The target is a cytokinin riboside 5'-monophosphate phosphoribohydrolase from Micrococcales: MLCKRLEGLYRRPVITRLTVFCGSTPGTDPRWVDFAHDVGAELARREIGLVYGAGGGGLMGAVAQGALDAGGEVIGVIPSFMIEREWGRDDLTEVHVVETMHERKALMADLTSAFLALPGGMGTLEEVFEVWTWRQIGLLDKPVGFLDADGFWTPLLESLRGISQAGFMSQASLDDVVVAPDLDAALAGLEARGSGTRLLRAVT

The starting binder is a nanobody of 116 residues: QLQLVESGGGLVQAGGSLRLSCTASGSTPIMGWFRQGPGKEREFVAYITVKYGKTYYADSVKGRFTISRDNAKNTLYLQMNSLKSEDTAVYYCAAKDEDSFESAVWGKGTRVTVSS

Modelled complex:
């Protein structure tokens, strides 16, 4: 009985909910939508709740559908001013309507264990860079990663290395973000970074 | 083609109540209310999911407005209590096209005027 309780405690997943940022369009390659669907389904099979922007289109819709198809928890967070454009699904586990983009990210940060960017565009970049910056300055102690599927993020990451070499971003900040080719590696990297005061000490 | 017909708008004193109705010609997964005040952009008021009956509200109307639906009649309601002058607007019924998350069907609107 005691060993079973200790095993349950040590075996509990560190990541219980994951916030996913991804594209609101399907992109030009139909495999992106299939990939996002598979990510959502795998999160659900691992009993990891999905937190996302509540959008119905593109990779956002696919990751939510994949999680729902596999019986997972799916939580949407959407500002009231975006509902007209991104009026979402009727089958989400929970929806939170907020008034500002800042409130949206603050609530996502409260609900989630970690953040992961799948392929996407400007909105995905804005969201992932904001939470990464919050972590760098100590406003958030939750890890951030890129799922670099088929090298989608590789050109961006090369540019960030150049920015670091030019002295505008520390190497410690760049090393703190998770970059992984698949979900298993991404989750392992995010779990390893789950208590993030190390970044502030490295910068100093 | 899904069509929406609103009714129930009118003139009401501040602090009063009004009930809006919207009848849909067919099925839809989500229905809601939006409004456009004088010189303002259209803004979200409330929505309801048809299958699960979950309701969501803008902060400005929480506790004062109640959205509901009669599934047998395909009719959406908005009960508006404790009305304020800033609630003066044209109120639009909207529904989600079941095959598209990026488009909505709109009614013609019903005017609500709240006098002080």
């Amino acid at each position: 009985m005691l060993c079973k309780r200790l095993e349950g405690l040590y075996r509990r997943p560190v990541i219980t909910r994951l916030t996913v940022f991804c594209g609101s369009t399907p992109g030009t390659d139909p495999r992106w939508v299939d990939f996002a669907h598979d990510v959502g389904a795998e999160l659900a099979r691992r009993e990891i709740g999905l937190v996302y922007g509540a959008g119905g289109g593109g990779l956002m819709g696919a990751v939510a559908q994949g999680a729902l198809d596999a019986g997972g928890e799916v939580i949407g967070v959407i500002p009231s001013f975006m509902i007209e454009r991104e009026w979402g699904r009727d089958d989400l586990t929970e929806v939170h309507v907020v008034e500002t983009m800042h409130e949206r990210k603050a609530l996502m940060a409260d609900l989630t264990s970690a953040f992961l960017a799948l392929p996407g565009g400007m909105g995905t970049l804005e969201e992932v860079f904001e939470v990464w910056t919050w972590r760098q300055i100590g406003l958030l102690d939750k890890p951030v990663g890129f799922l670099d599927a088929d090298g989608f993020w590789t050109p961006l990451l090369e540019s960030l290395r150049g920015i670091s070499q030019a002295g505008f971003m520390s190497q410690a900040s760049l090393d703190d973000v998770v970059v992984a080719p698949d979900l298993d590696a991404a989750l392992a990297g995010l779990e390893a970074r789950g208590s993030g005061t190390r970044l502030l000490r490295a910068v100093t | 083609q899904l069509q929406l017909v609103e009714s129930g708008g009118g003139l009401v004193q501040a602090g009063g109540s009004l009930r809006l109705s919207c009848t849909a010609s067919g099925s839809t997964p989500i229905m809601g209310w939006f409004r456009q005040g004088p010189g303002k952009e259209r803004e979200f008021v409330a929505y309801i999911t048809v299958k699960y009956g979950k309701t969501y509200y803008a902060d400005s109307v929480k506790g004062r407005f109640t959205i509901s639906r009669d599934n047998a009649k395909n009719t959406l309601y908005l009960q508006m209590n404790s009305l304020k002058s800033e609630d003066t607007a044209v109120y639009y019924c909207a529904a989600k096209d079941e095959d598209s998350f990026e488009s909505a069907v709109w009614g013609k609107g019903t005017r609500v005027t709240v006098s002080s």

The site runs from target Ser80 to Glu99, taking in a helix, the loop around Trp87 and a strand. In the starting design, binder Ile30, Phe34, Ala94 and Ala104 gather around target Trp87, and binder Pro29, Thr49 and Tyr52 lie against target Asp90. Binder Phe44 and Tyr47 cover the helix, where Arg42 forms a salt bridge with target Glu84, while binder Tyr56 rests on the strand. Residues are numbered sequentially along each chain, not by an antibody scheme. Every verdict on binding comes from a predicted interface, so structures and outcomes alike are computed rather than measured.

The I30Y mutant ranks worse than the starting design. Binder Ile30 touches both Trp87 and Asp90 of the target, and with tyrosine there the complex cannot be modelled reliably. The larger ring may not fit so close to the loop.

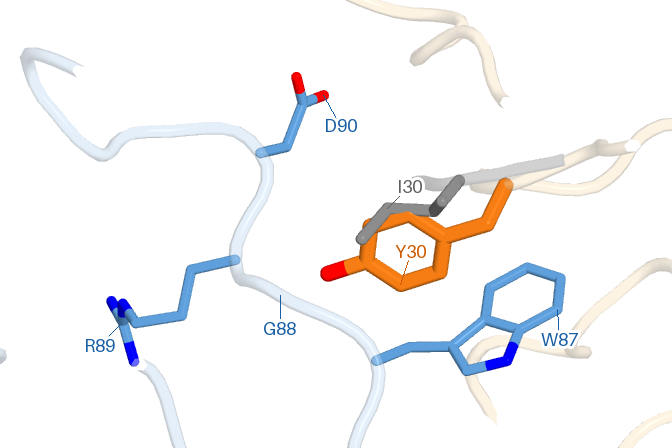
Substitution I30Y, with the old side chain in gray, the new one in orange and target residues Trp87 to Asp90 in blue. These views use one predicted model apiece and draw its polar contacts as dashes; the discussion ignores those that don't recur across predictions.

F101Y comes out ahead in the prediction and becomes the running best. Binder Phe101 lies against target Gly56 and Arg89, whereas Tyr101 keeps no consistent contact with the target, so its contacts do not explain the gain. A hydroxyl may make the ring better suited to a partly exposed position.

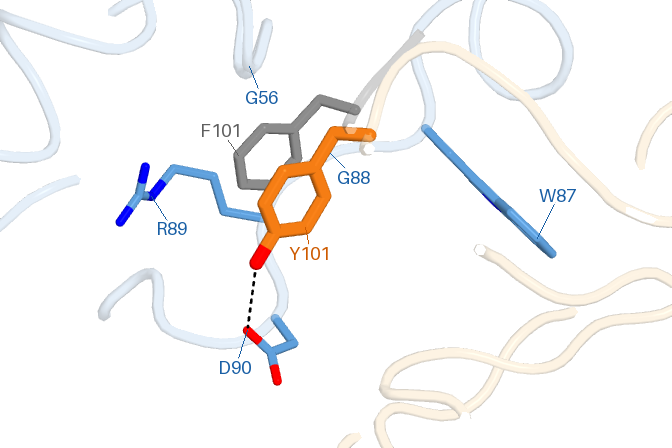
Substitution F101Y, with target Gly56 and Trp87 to Asp90.

G32R is computed to be strongly unfavorable. Binder Gly32 only grazes target Trp87, and the arginine mutant has no dependable pose. Glycine has no side chain, and probably leaves room for the indole that a long, charged residue would take up.

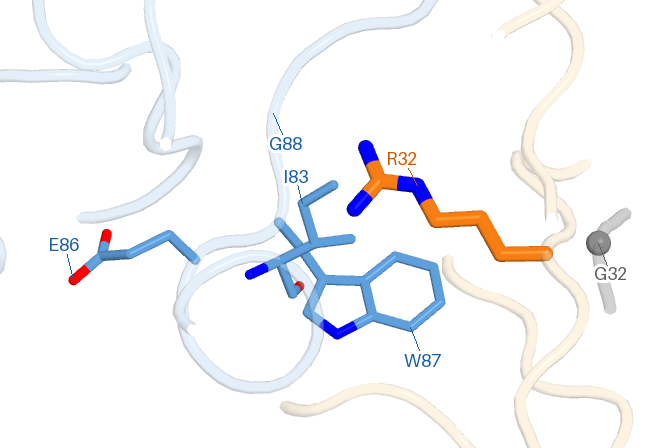
Substitution G32R, with target Ile83, Glu86, Trp87 and Gly88.

With Y56I, the design falls far behind the running best. Binder Tyr56 spans target Val95 and Val97, but no convincing complex is found with isoleucine. Hydrophobicity alone seems insufficient: a flat ring may cover both valines where a shorter, branched side chain cannot.

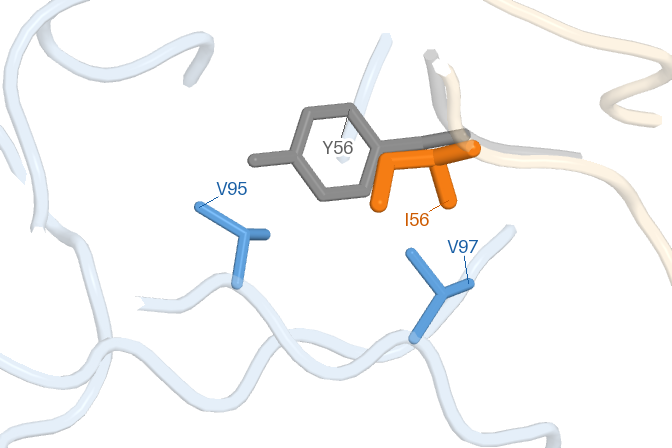
Substitution Y56I, with target Val95 and Val97.

The triple mutant I30H+K96V+Y101F ranks far worse. In the running best, binder Ile30 touches target Trp87, Arg89 and Asp90, and binder Lys96 lies along the same tryptophan. The mutant's placement is uncertain. It alters both residues and undoes the favorable F101Y, so the loss cannot be assigned to one substitution.

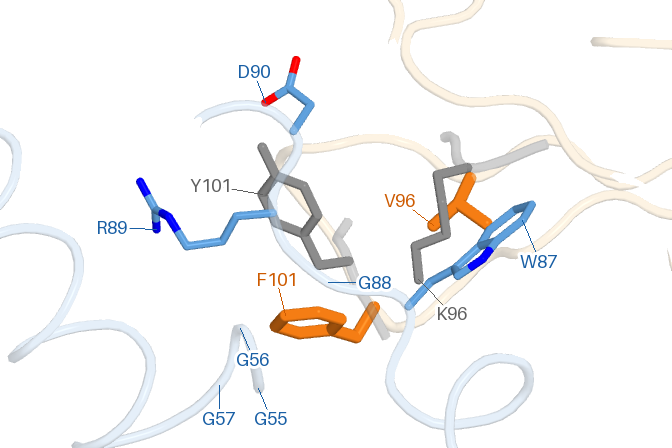
Substitutions Y101F and K96V laid onto the earlier design's pose, with target Gly55 to Gly57 and Trp87 to Asp90.

Y101S comes out far behind in the prediction. Although binder Tyr101 has no regular partner on the target, the serine mutant cannot be placed with confidence. Direct contacts offer no explanation, but the ring may help shape the binder loop that carries it.

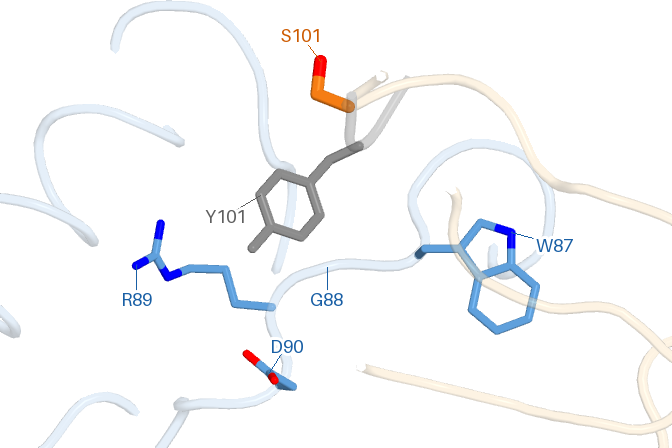
Substitution Y101S, with target Trp87 to Asp90.

For E102W, the computed effect is large and unfavorable. Binder Glu102 makes only glancing contact with target Arg85, and tryptophan leaves the pose undetermined. Losing a negative charge near the arginine could matter, as could the added bulk.

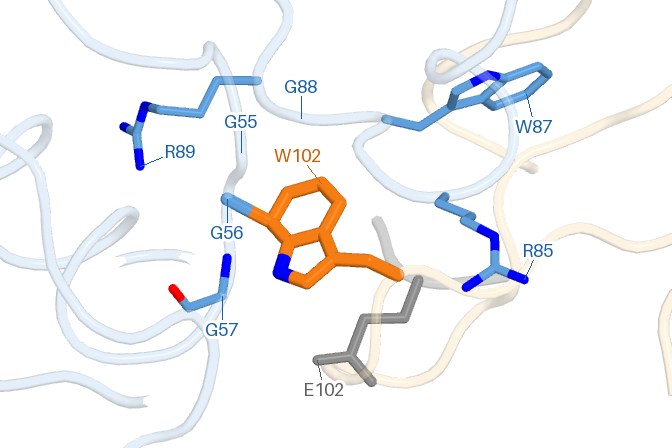
Substitution E102W, with target Gly55 to Gly57, Arg85 and Trp87 to Arg89.

Y52A+Y56L+E102D ranks far worse than the running best and yields no reliable complex. It removes the ring of binder Tyr52 from target Asp90 and Asp91, replaces the ring over target Val95 and Val97, and shortens the acid near target Arg85. The Y56I result makes Y56L a suspect, but the effects are not separated.

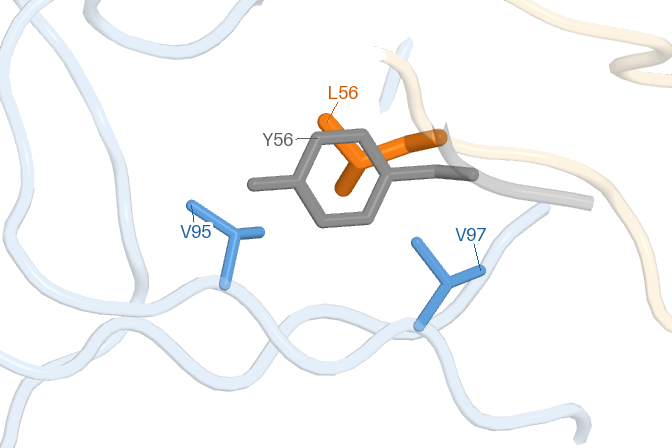
Substitution Y56L, with target Val95 and Val97.

K54R is computed to be unfavorable. Binder Lys54 donates hydrogen bonds to the backbone of target Leu92 and Thr93, while the arginine mutant has no well-defined pose. The charge is unchanged, which suggests that the reach or shape of lysine suits these carbonyls better than a broad guanidinium group does.

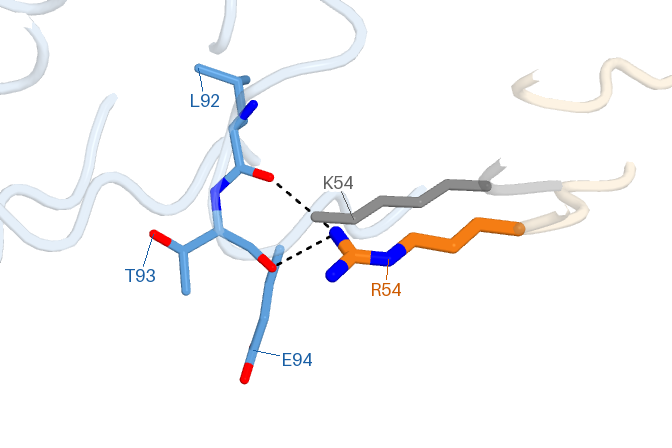
Substitution K54R, with target Leu92, Thr93 and Glu94.

The prediction puts A94V far behind. The methyl group of binder Ala94 sits against target Trp87, and with valine the arrangement of the complex becomes doubtful. The space beside the indole appears too tight for even two more methyl groups.

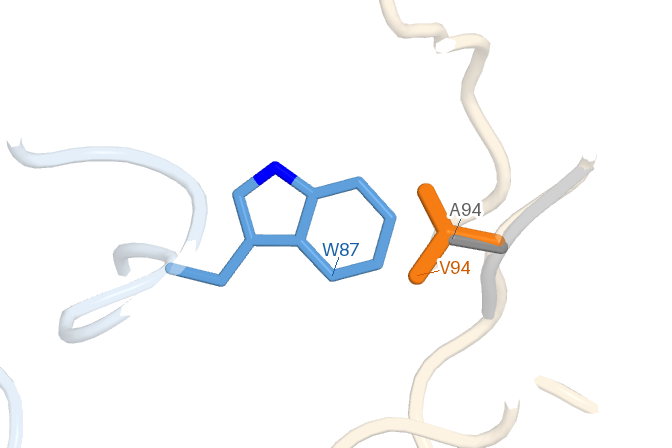
Substitution A94V laid onto the earlier design's pose, with target Trp87.

At the neighboring position, A95W ranks far worse. Binder Ala95 just brushes target Trp87, and the mutant cannot be positioned reliably. So large a ring may disturb the binder's own packing beside the residues that receive the target's tryptophan.

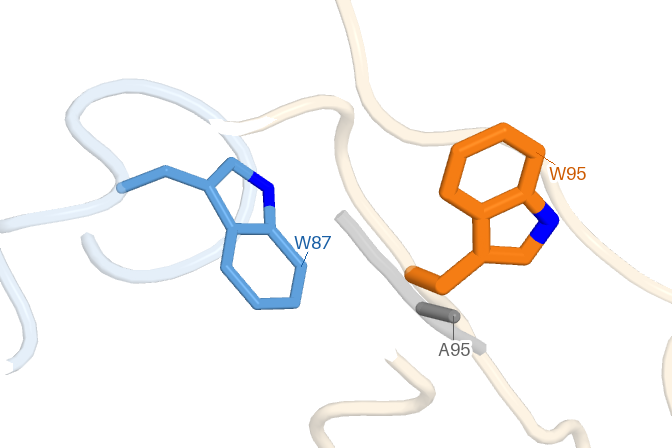
Substitution A95W, with target Trp87.

A104L is computed to be highly unfavorable. Binder Ala104 rests against target Trp87, whereas leucine gives no trustworthy pose. A larger, purely nonpolar side chain may crowd the indole or sit poorly among nearby polar groups.

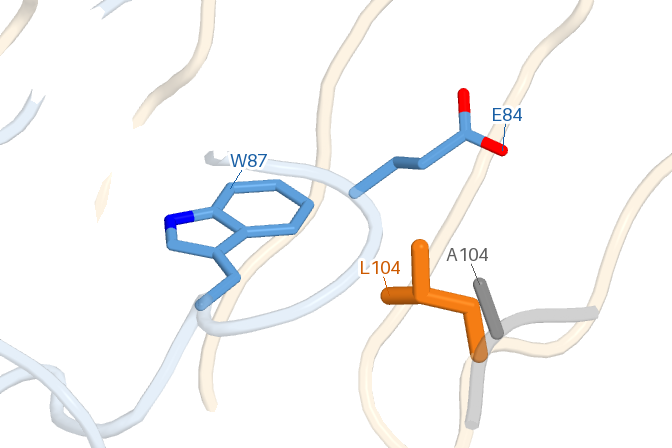
Substitution A104L, with target Glu84 and Trp87.

The Y47L mutant comes out behind by a wide margin. In the running best, binder Tyr47 contacts target Ile83 and Trp87, linking the helix to the loop. Leucine, for which no convincing complex emerges, probably lacks the reach and flat surface to cover both.

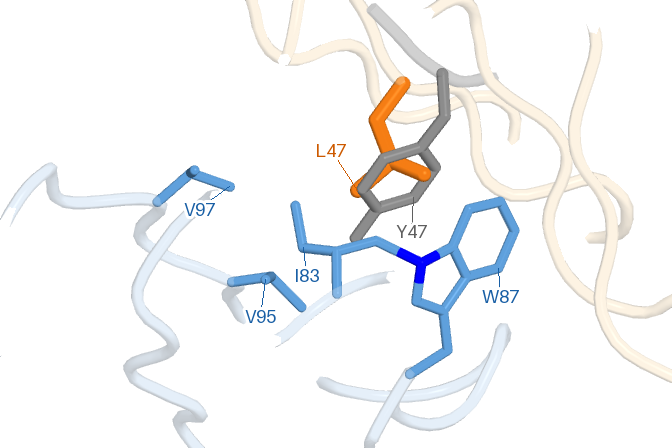
Substitution Y47L, with target Ile83, Trp87, Val95 and Val97.

T49Y ranks far worse than the running best. Binder Thr49 fits against target Asp90, and the pose becomes uncertain with tyrosine. The target loop likely comes too close here to admit an aromatic ring.

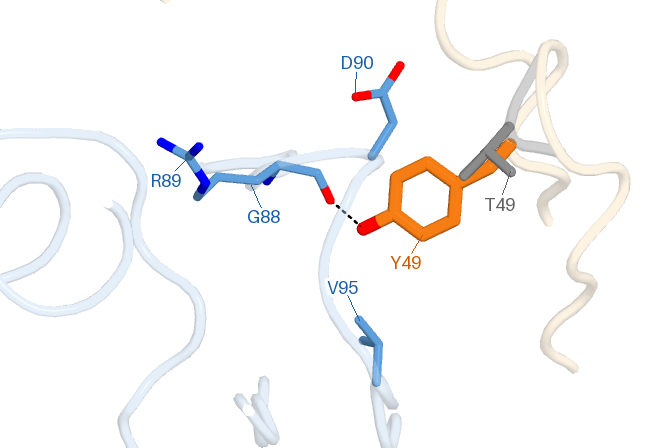
Substitution T49Y, with target Gly88 to Asp90 and Val95.

A104N is computed to be favorable and joins F101Y in the running best. Binder Asn104 keeps the alanine's packing against target Trp87 and adds hydrogen bonds to that residue and to the backbone of target Glu84. Asparagine is close to leucine in size, so the contrast with A104L suggests that extra volume helps here when it also satisfies polar groups.

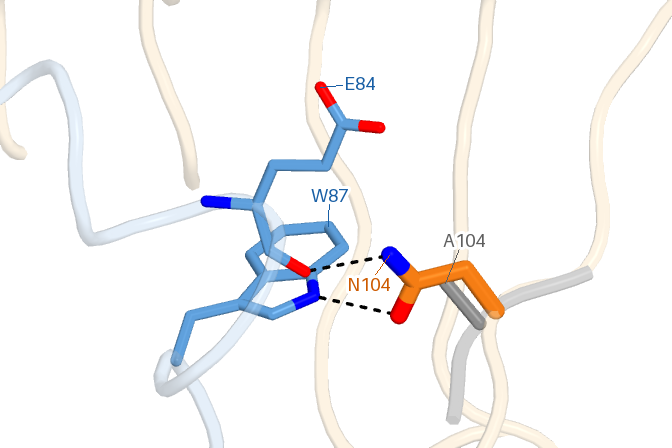
Substitution A104N, with target Glu84 and Trp87.

With P29R, the design comes out ahead in the prediction, and the substitution is carried forward. Binder Pro29 simply lies against target Asp90. Arg29 preserves that contact and adds a salt bridge to the carboxylate, and this pairing of charges is the likely source of the gain.

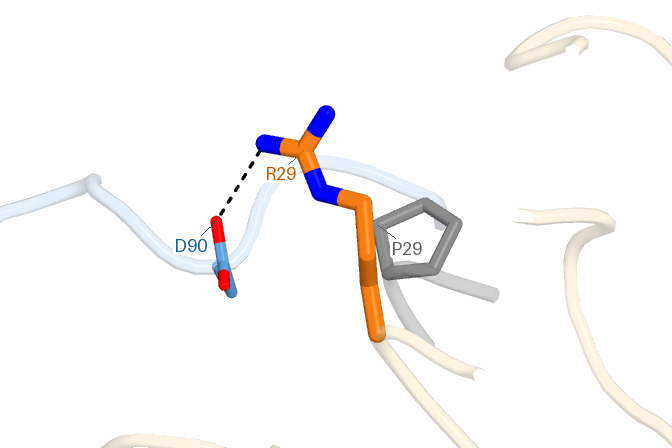
Substitution P29R, with target Asp90.

Y52K+A95E+Y101H ranks better, and all three substitutions enter the running best. Binder Tyr52 touches target Asp90, but Lys52 has no lasting contact. Binder Glu95, like the alanine, only skims target Trp87, and His101, like the tyrosine, has no steady partner. Binder Ile30 also loses contact with target Arg89. These changes do not account for the improvement, and no single substitution can be credited.

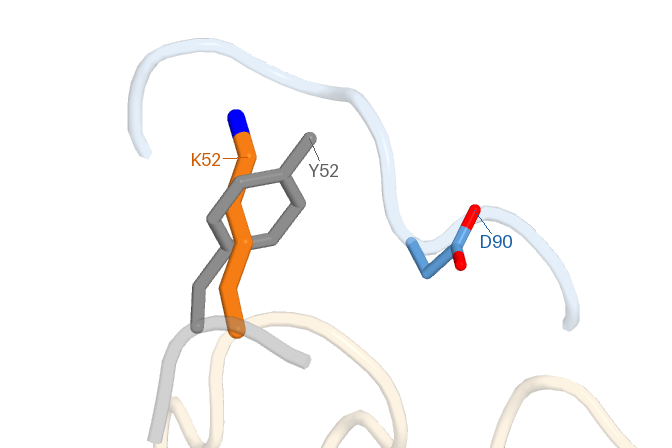
Substitution Y52K, with target Asp90.

K51F comes out far behind in the prediction and is not kept. Binder Lys51 hardly reaches target Asp90, while Phe51 forms a backbone hydrogen bond to it, and binder Phe44 gains contact with target Val97. However, binder Arg29 loses both its packing and its salt bridge with target Asp90, and binder Ile30 parts from target Gly88. The losses along the loop appear to outweigh the new contacts.

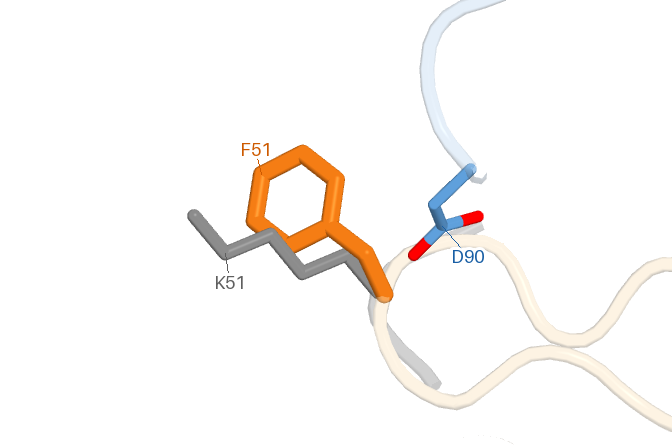
Substitution K51F, with target Asp90.

The best design overall carries P29R+Y52K+A95E+F101H+A104N relative to the start. It ranks far better than the starting design, and its interface is predicted with confidence.

Its sequence is: QLQLVESGGGLVQAGGSLRLSCTASGSTRIMGWFRQGPGKEREFVAYITVKKGKTYYADSVKGRFTISRDNAKNTLYLQMNSLKSEDTAVYYCAEKDEDSHESNVWGKGTRVTVSS

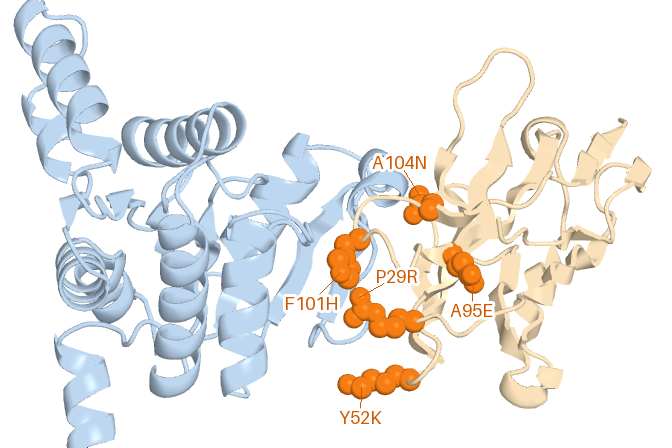
The whole final complex, with the target in pale blue, the binder in pale orange and the side chains that differ from the start as orange spheres.

The predictions favor a binder that encloses target Trp87 without crowding it. Binder Ile30, Phe34, Tyr47, Ala94 and Lys96 supply the packing, with Lys96 also hydrogen bonding to the tryptophan's backbone. Positions 32 and 94 do best with their very small residues, and position 104 with an amide that can both pack and form hydrogen bonds.

Around this center, the favored design pairs target acids with arginines, binder Arg29 with Asp90 and binder Arg42 with Glu84. Aromatic rings cover the rest, with binder Tyr47 on target Ile83 and binder Tyr56 across the strand's valines. Binder Phe44 and Trp106 also meet the helix, and binder Asp59 makes a backbone hydrogen bond to target Glu99 despite their like charges, though these positions, like 34 and 42, are not varied. The predictions also prefer a compact threonine at binder position 49, lysine over arginine at 54 and, apparently, a ring with some polarity at 101.

The changes to avoid, by the same predictions, are added bulk at binder positions 30, 32, 49 and 94, large aromatic residues at 51, 95 and 102, leucine at 104, serine at 101, and aliphatic replacements for the tyrosines at 47 and 56.